A tryptophan sits on a strand of our target, near a loop, and offers its broad ring to the binder. The target is an SCP domain-containing protein from a bdelloid rotifer, possibly just one domain of it, and the binder is a 66-residue minibinder. Every structure and binding effect here comes from computation, and none has been measured.

Here is the target: MYNKVLNDLLYSHNFYRAHHSAPSLVISQRLNFIAQKYAEHLAATSKFEHSGNTFGNEPLGENLFMQWISEGRVPVSGREAAKNWYGEIELYDFKHPRYSEDTGHFTQMIWQSSQKMGVGVALSANGREVYIVTNYYPVGNIINPGYFERNVLPVKL

And here is the starting design: MKDRKLKAKLRDSKGNIRYATIMQSELYTPESPGDPVPISDYDPEDPFRVILDGIDYEVLMLIDNL

Computed backbone of the complex, before any changes:
């Protein structure tokens, strides 16, 4: 289960990143450990919020996905998480690059200077909720002038 | 608690399926229509519902991103 989610998320990120002229991400086992511990925390508490986790003394990027189902056991899909995050591209204005709450998952996915990725996956005890965590290093979505222009490139023709 | 956009799979009284984005504050249950209902508190005997365009739907699935 975990390995399929990890592989699908890595493949999806690098597929999208290639279209946006961003170098491929590589898996960091240290980031996997961090992301997995946080996914387990989310599943145990159902408190859907960012971790504030760091990589040493440095900040991390973080995308979170949750799915709930009324009946049966929730499906677990890294591809679905990536599709939801990347789909925010429909709201992003490449003529006015900037941070927005509605596009921040997309911009982190394709953030050019991010190099490493880690993945965590956990189910709630009753199997109705799944939490998927990705962490990125170096951190994306830096709002200082010039960063979005350089790191969030439009789709190549 | 901040209001959040959720992607939802919904079912009306005739069994028709609708996909929509809803606000978490629009969720209610028949037994607690005025109170916020955490997703973790889901009870199949008191299911999540939402009213959109005057139509009352049962909530079958939710997706959130942060």
């Amino acid at each position: 289960m975990y390995n399929k989610v990890l592989n699908d998320l890595l493949y999806s990120h690098n597929f999208y990143r290639a279209h946006h002229s961003a170098p491929s991400l590589v898996i960091s086992q240290r980031l996997n450990f961090i992301a997995q511990k946080y996914a387990e925390h989310l599943a145990a508490t159902s408190k859907f919020e960012h971790s504030g986790n760091t990589f040493g003394n440095e900040p991390l990027g973080e995308n979170l996905f949750m799915q709930w189902i009324s009946e049966g056991r929730v499906p677990v899909s890294g591809r679905e998480a990536a599709k939801n995050w990347y789909g925010e591209i429909e709201l992003y204005d490449f003529k006015h690059p900037r941070y927005s709450e509605d596009t921040g998952h997309f911009t982190q996915m394709i953030w050019q200077s991010s190099q490493k990725m880690g993945v965590g996956v956990a189910l709630s005890a009753n199997g109705r909720e799944v939490y998927i965590v990705t962490n990125y290093y170096p951190v994306g979505n830096i709002i200082n002038p010039g960063y979005f222009e350089r790191n969030v490139l439009p789709v190549k023709l | 608690m901040k209001d959040r956009k959720l992607k939802a799979k919904l079912r009306d009284s005739k069994g028709n399926i609708r996909y929509a984005t809803i606000m978490q504050s629009e969720l209610y249950t028949p037994e607690s229509p005025g109170d916020p209902v955490p997703i973790s508190d889901y009870d199949p005997e008191d299911p999540f519902r939402v009213i959109l365009d005057g139509i009352d739907y049962e909530v079958l699935m939710l997706i959130d991103n942060l």

That tryptophan is the target's W68, and the binder's I39, Y42, F48 and L62 gather around it. The binder's fourth strand pairs with the target's, with binder L60, L62, D64 and L66 making backbone hydrogen bonds to target S70, W68, M66 and L64, respectively. Each step starts from the best design so far and is compared with it.

We begin with V37I and I39R, which together are predicted to improve binding. Binder position 37 has no steady target contact either way. In the same loop, I39 rests against the target's W68; arginine keeps that contact, adds the target's M66 and forms a salt bridge with its E129. A long chain with a charged tip plausibly suits a greasy patch bordered by an acid, though this step cannot separate the substitutions. We keep both.

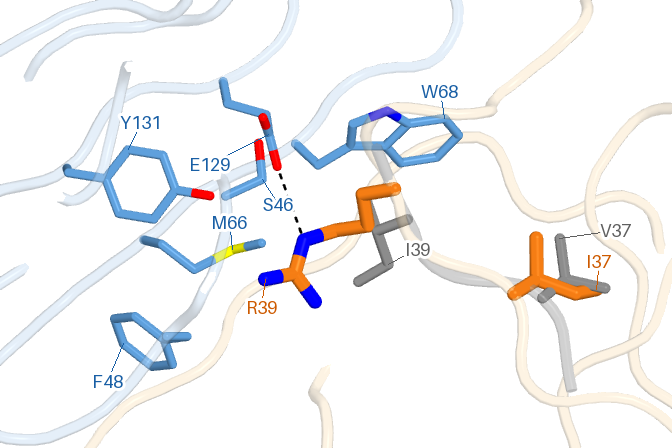
Binder I39R and V37I near target M66, W68 and E129, with old side chains in gray, new ones in orange and target residues in blue. Only one of the repeated predictions is pictured each time, with dashes for its possible hydrogen bonds; only those that persist from model to model count as bonds in the text.

With K2V, R39N and F48L, the modelled interaction gets much weaker. All three lie in binder loops. Valine gives up K2's salt bridge to target E101, and the short asparagine only grazes target S46, W68 and E129. Leucine still leans on W68. The lost charge pairs are a likely cost, but we cannot divide the blame.

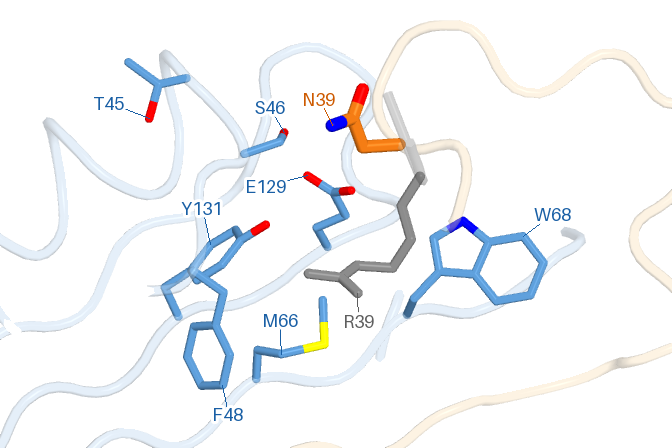
Binder R39N beside target S46, M66, W68 and E129.

Next come R4I and K5R, and the pair is expected to hurt. The binder's R4, in a loop, brushes target F48, while isoleucine makes no steady contact. On the first strand, R5 forms a salt bridge with target D102, which the lysine hardly reaches. That looks like a gain, so the contacts leave the outcome unexplained.

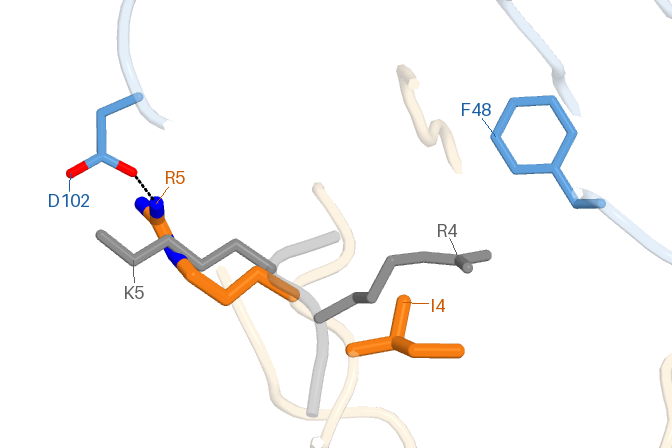
Binder K5R and R4I with target F48 and D102.

M61F, on the binder's pairing strand, is strongly disfavored by the calculation. Methionine lies against the target's Q67. With phenylalanine there is no reliable model of the complex, so we can only suspect that a rigid ring fits poorly where a flexible chain fits.

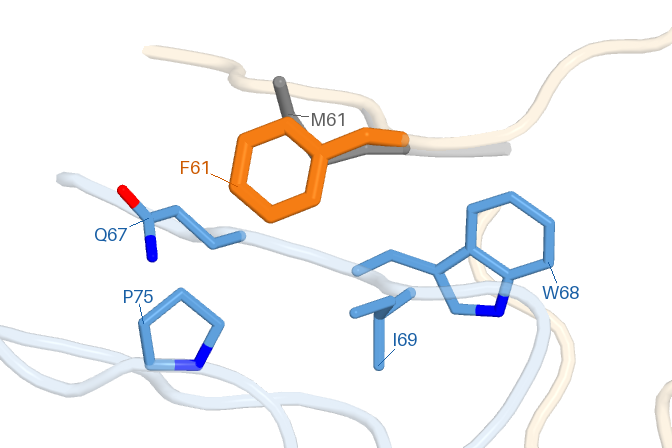
Binder M61F next to target Q67, W68 and I69.

At the same position, M61Y is predicted to weaken binding sharply. The tyrosine settles against target I69, and the packing on Q67 is gone. Both aromatic rings fare badly, which suggests that this spot does not welcome their bulk. Methionine stays.

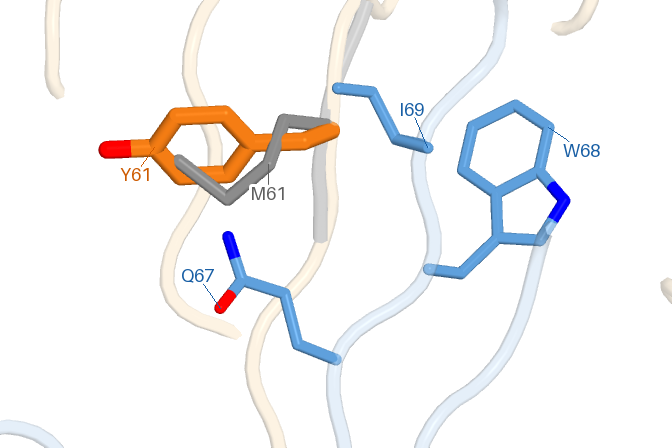
Binder M61Y alongside target Q67, W68 and I69.

Further along that strand, D64K is predicted to impair binding. Like the aspartate, lysine packs against target F48 and M66 and makes the backbone hydrogen bond to M66. The visible change is elsewhere: the binder's R39 loses its packing on target M66 and W68. Perhaps the new positive charge pushes the arginine away.

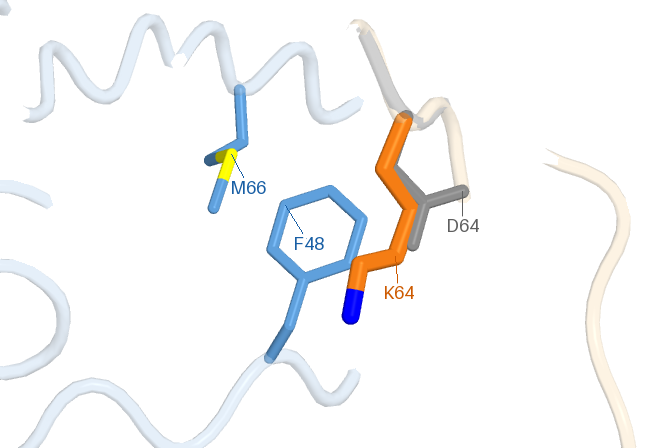
Binder D64K with target F48 and M66.

Now take V59A with L66F, a combination expected to hurt badly. On the pairing strand, the binder's V59 only skims target W68 and S70. Its terminal L66, however, nestles among target F48, E49, H50 and L64, with backbone hydrogen bonds to L64 and H105. The variant cannot be placed with confidence. Phenylalanine may overfill that niche, although the alanine could contribute too.

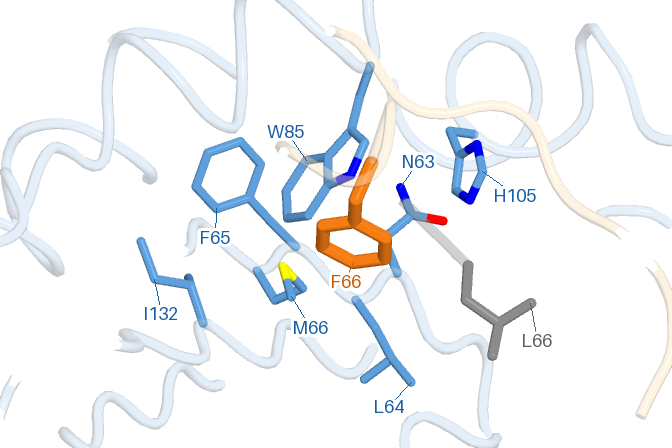
Binder L66F, with the variant laid onto the earlier design's pose, near target L64, W85 and H105.

The calculation also heavily disfavors K7S with Y42V. The binder's K7, on the first strand, hydrogen-bonds to target N84, and its Y42 spreads from a loop across target W68, S70 and R128. This variant has no dependable pose either. Both replacements are much shorter and presumably cannot reach those partners.

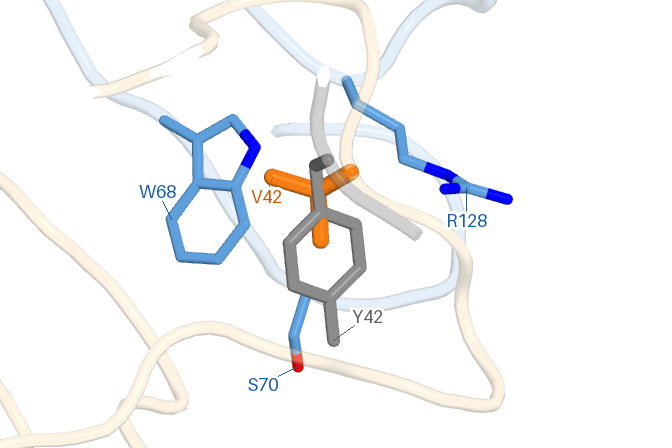
Binder Y42V facing target W68, S70 and R128.

L60V leaves predicted binding about the same. This residue of the pairing strand holds the target's S70 through its backbone, and valine makes the same hydrogen bonds. That probably explains why the side chain matters little here. We stay with leucine.

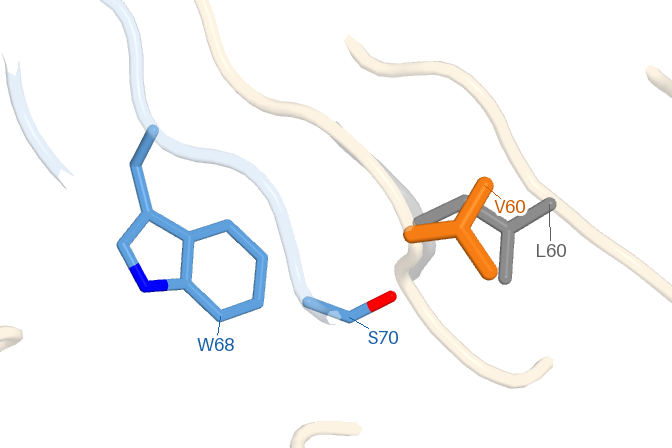
Binder L60V by target W68 and S70.

When we make I63Y, the modelled interaction becomes far weaker. From the pairing strand, the binder's isoleucine packs against target F65 and Q67. Tyrosine yields no trustworthy pose; a reasonable guess is that its long ring cannot fit there while the backbones stay paired.

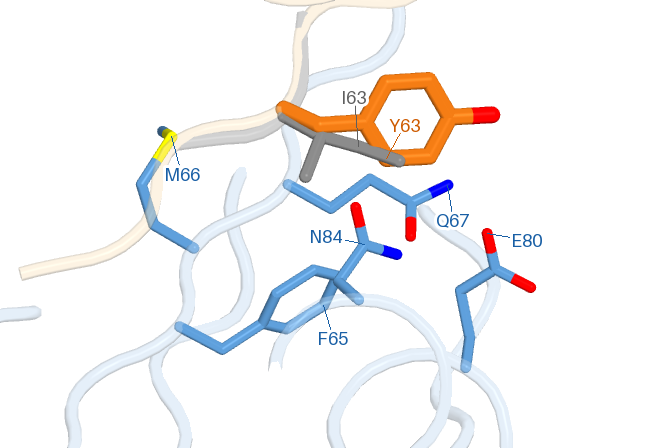
Binder I63Y among target F65, Q67, E80 and N84.

I63V together with N65D is predicted to impair binding severely. Valine offers target F65 and Q67 one carbon less. The binder's N65, on the same strand, packs against and hydrogen-bonds to target W85, and aspartate would put a negative charge beside that ring. Either could be costly, but without a convincing pose we cannot say which.

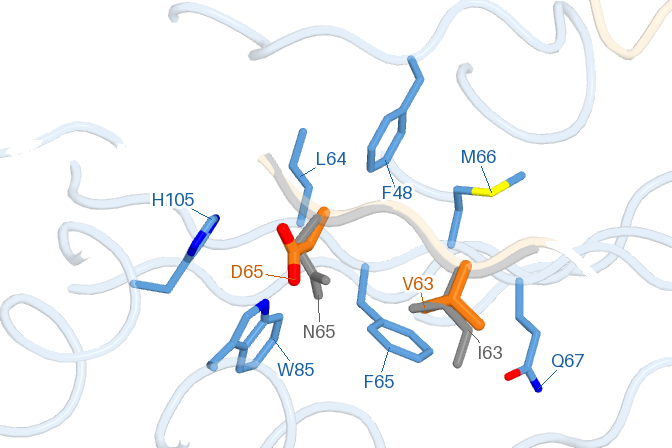
Binder N65D and I63V with target F65, Q67 and W85.

Back in the binder's loops, D3K with Y42N is expected to hurt a great deal. Position 3 has no steady target contact before or after. Asparagine at 42 keeps target W68 but loses S70 and R128. Although the binder's R4 now packs on target F48, its R39 loses both W68 and the salt bridge to E129. The tyrosine may help organize this whole patch, though neither replacement for it is tested alone.

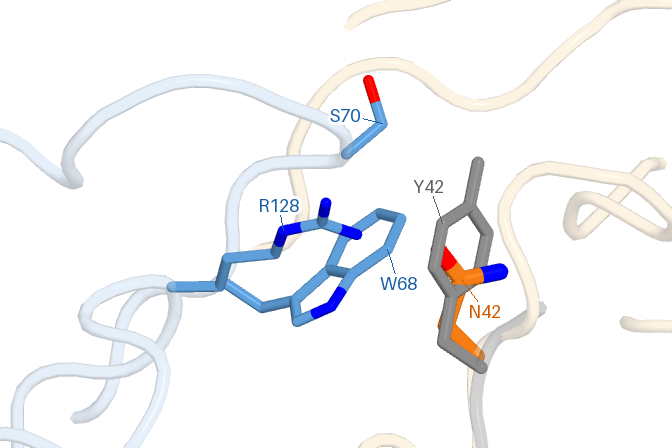
Binder Y42N against target W68, S70 and R128.

Then we have P38R, which is predicted to strengthen binding. Neither proline nor arginine at this loop position makes steady contact with the target. Next door, however, the binder's R39 gains a hydrogen bond to the backbone of target S46 and packs against E129, while binder D64 loses its packing on target M66. Removing proline's constraint may let the loop seat R39 better. We carry R38 forward.

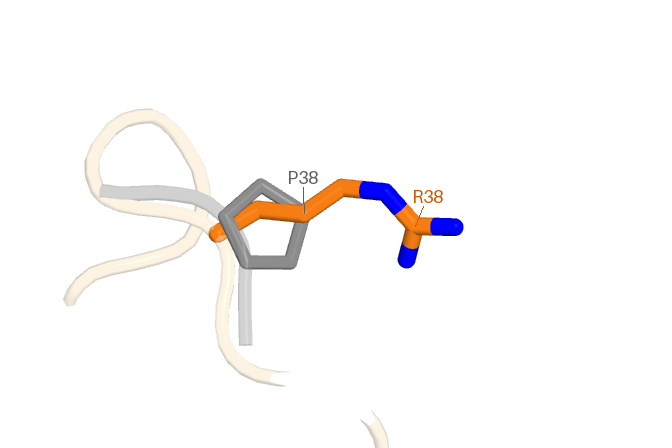
Binder P38R, with no target residue close enough to be drawn.

R39Q is disfavored by the calculation. In the best design so far, this arginine lies across target M66, W68 and E129, forms the salt bridge, and hydrogen-bonds to target Y131 and the S46 backbone. Glutamine retains only the packing on M66 and W68. Since nothing else is substituted, we can infer that arginine's charged tip earns its place.

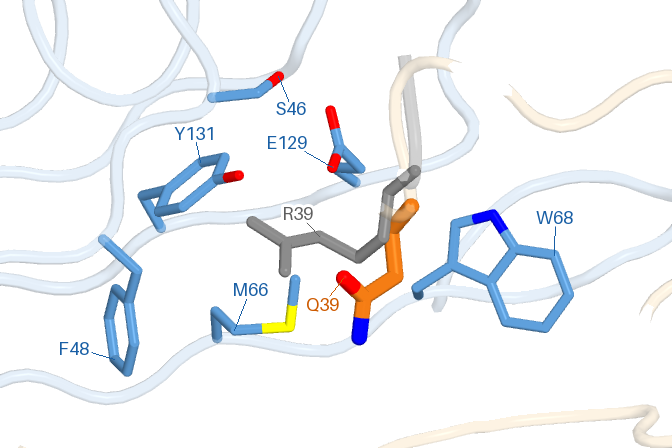
Binder R39Q amid target S46, M66, W68, E129 and Y131.

With M23Y, R49K and M61T, the modelled interaction gets stronger. Binder positions 23 and 49, on the second and third strands, have no steady target contact in either form. M61 by now touches target Q67 and I69, and threonine keeps just Q67. Threonine is compact and suits strands, which may help, but the contacts show no clear gain and no single substitution can take the credit. All three are kept.

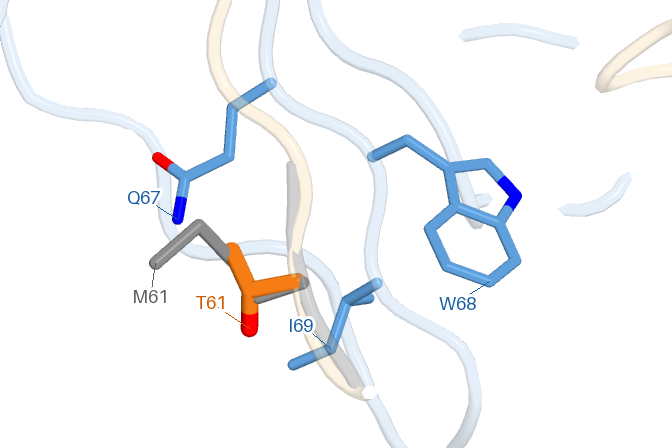
Binder M61T beside target Q67, W68 and I69.

G34M with R39I is predicted to weaken binding. Binder position 34, in a loop, has no steady target contact as glycine or methionine. Isoleucine at 39 touches only target W68, giving up M66, the salt bridge and the hydrogen bonds. Binder R4 picks up packing on target F48, and binder D64 on target M66, apparently without making up the loss. This agrees with the glutamine result, though G34M may play a part.

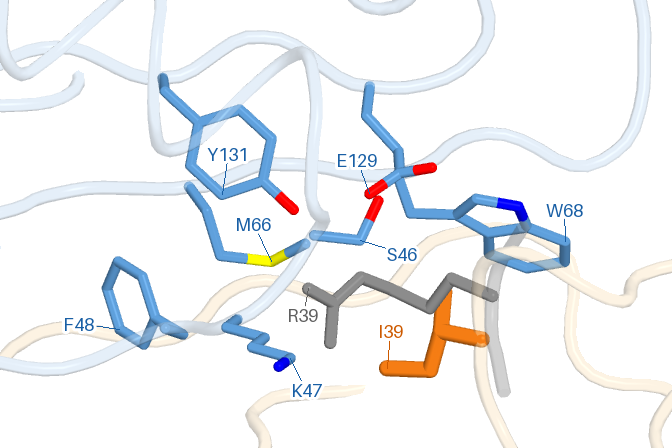
Binder R39I near target S46, M66, W68, E129 and Y131.

The best design overall therefore carries M23Y, V37I, P38R, I39R, R49K and M61T. It is predicted to bind far better than the starting design, and its interface is modelled with confidence.

Here is its sequence: MKDRKLKAKLRDSKGNIRYATIYQSELYTPESPGDPIRRSDYDPEDPFKVILDGIDYEVLTLIDNL

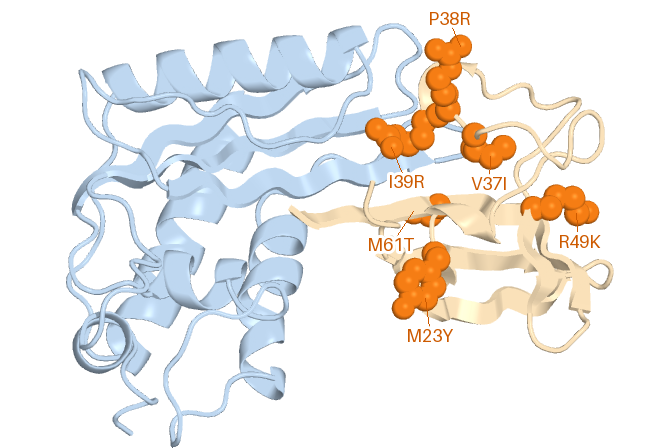
The whole final complex, with the target in pale blue, the binder in pale orange and the side chains that differ from the start as orange spheres.

So what does this target want? The predictions favor a binder strand paired along target L64 to S70. On that strand, position 60 accepts leucine or valine, while 61 takes threonine or methionine against target Q67. The favored designs keep isoleucine at 63 against target F65, aspartate at 64, asparagine at 65 against target W85, and leucine at 66 in the niche by target H50. The calculation disfavors phenylalanine or tyrosine at 61, tyrosine at 63 and lysine at 64, and possibly phenylalanine at 66.

Around the target's W68, the predictions favor keeping binder Y42, F48 and L62, with arginine at 39 to reach target E129, Y131 and S46, and arginine over proline just before it. Binder K2 and K7 add polar links to target E101 and N84, though their separate worth is untested. In short, the models favor a closely fitting strand free of aromatic rings, a well-covered tryptophan, and a long, positively charged side chain reaching the acid beside it.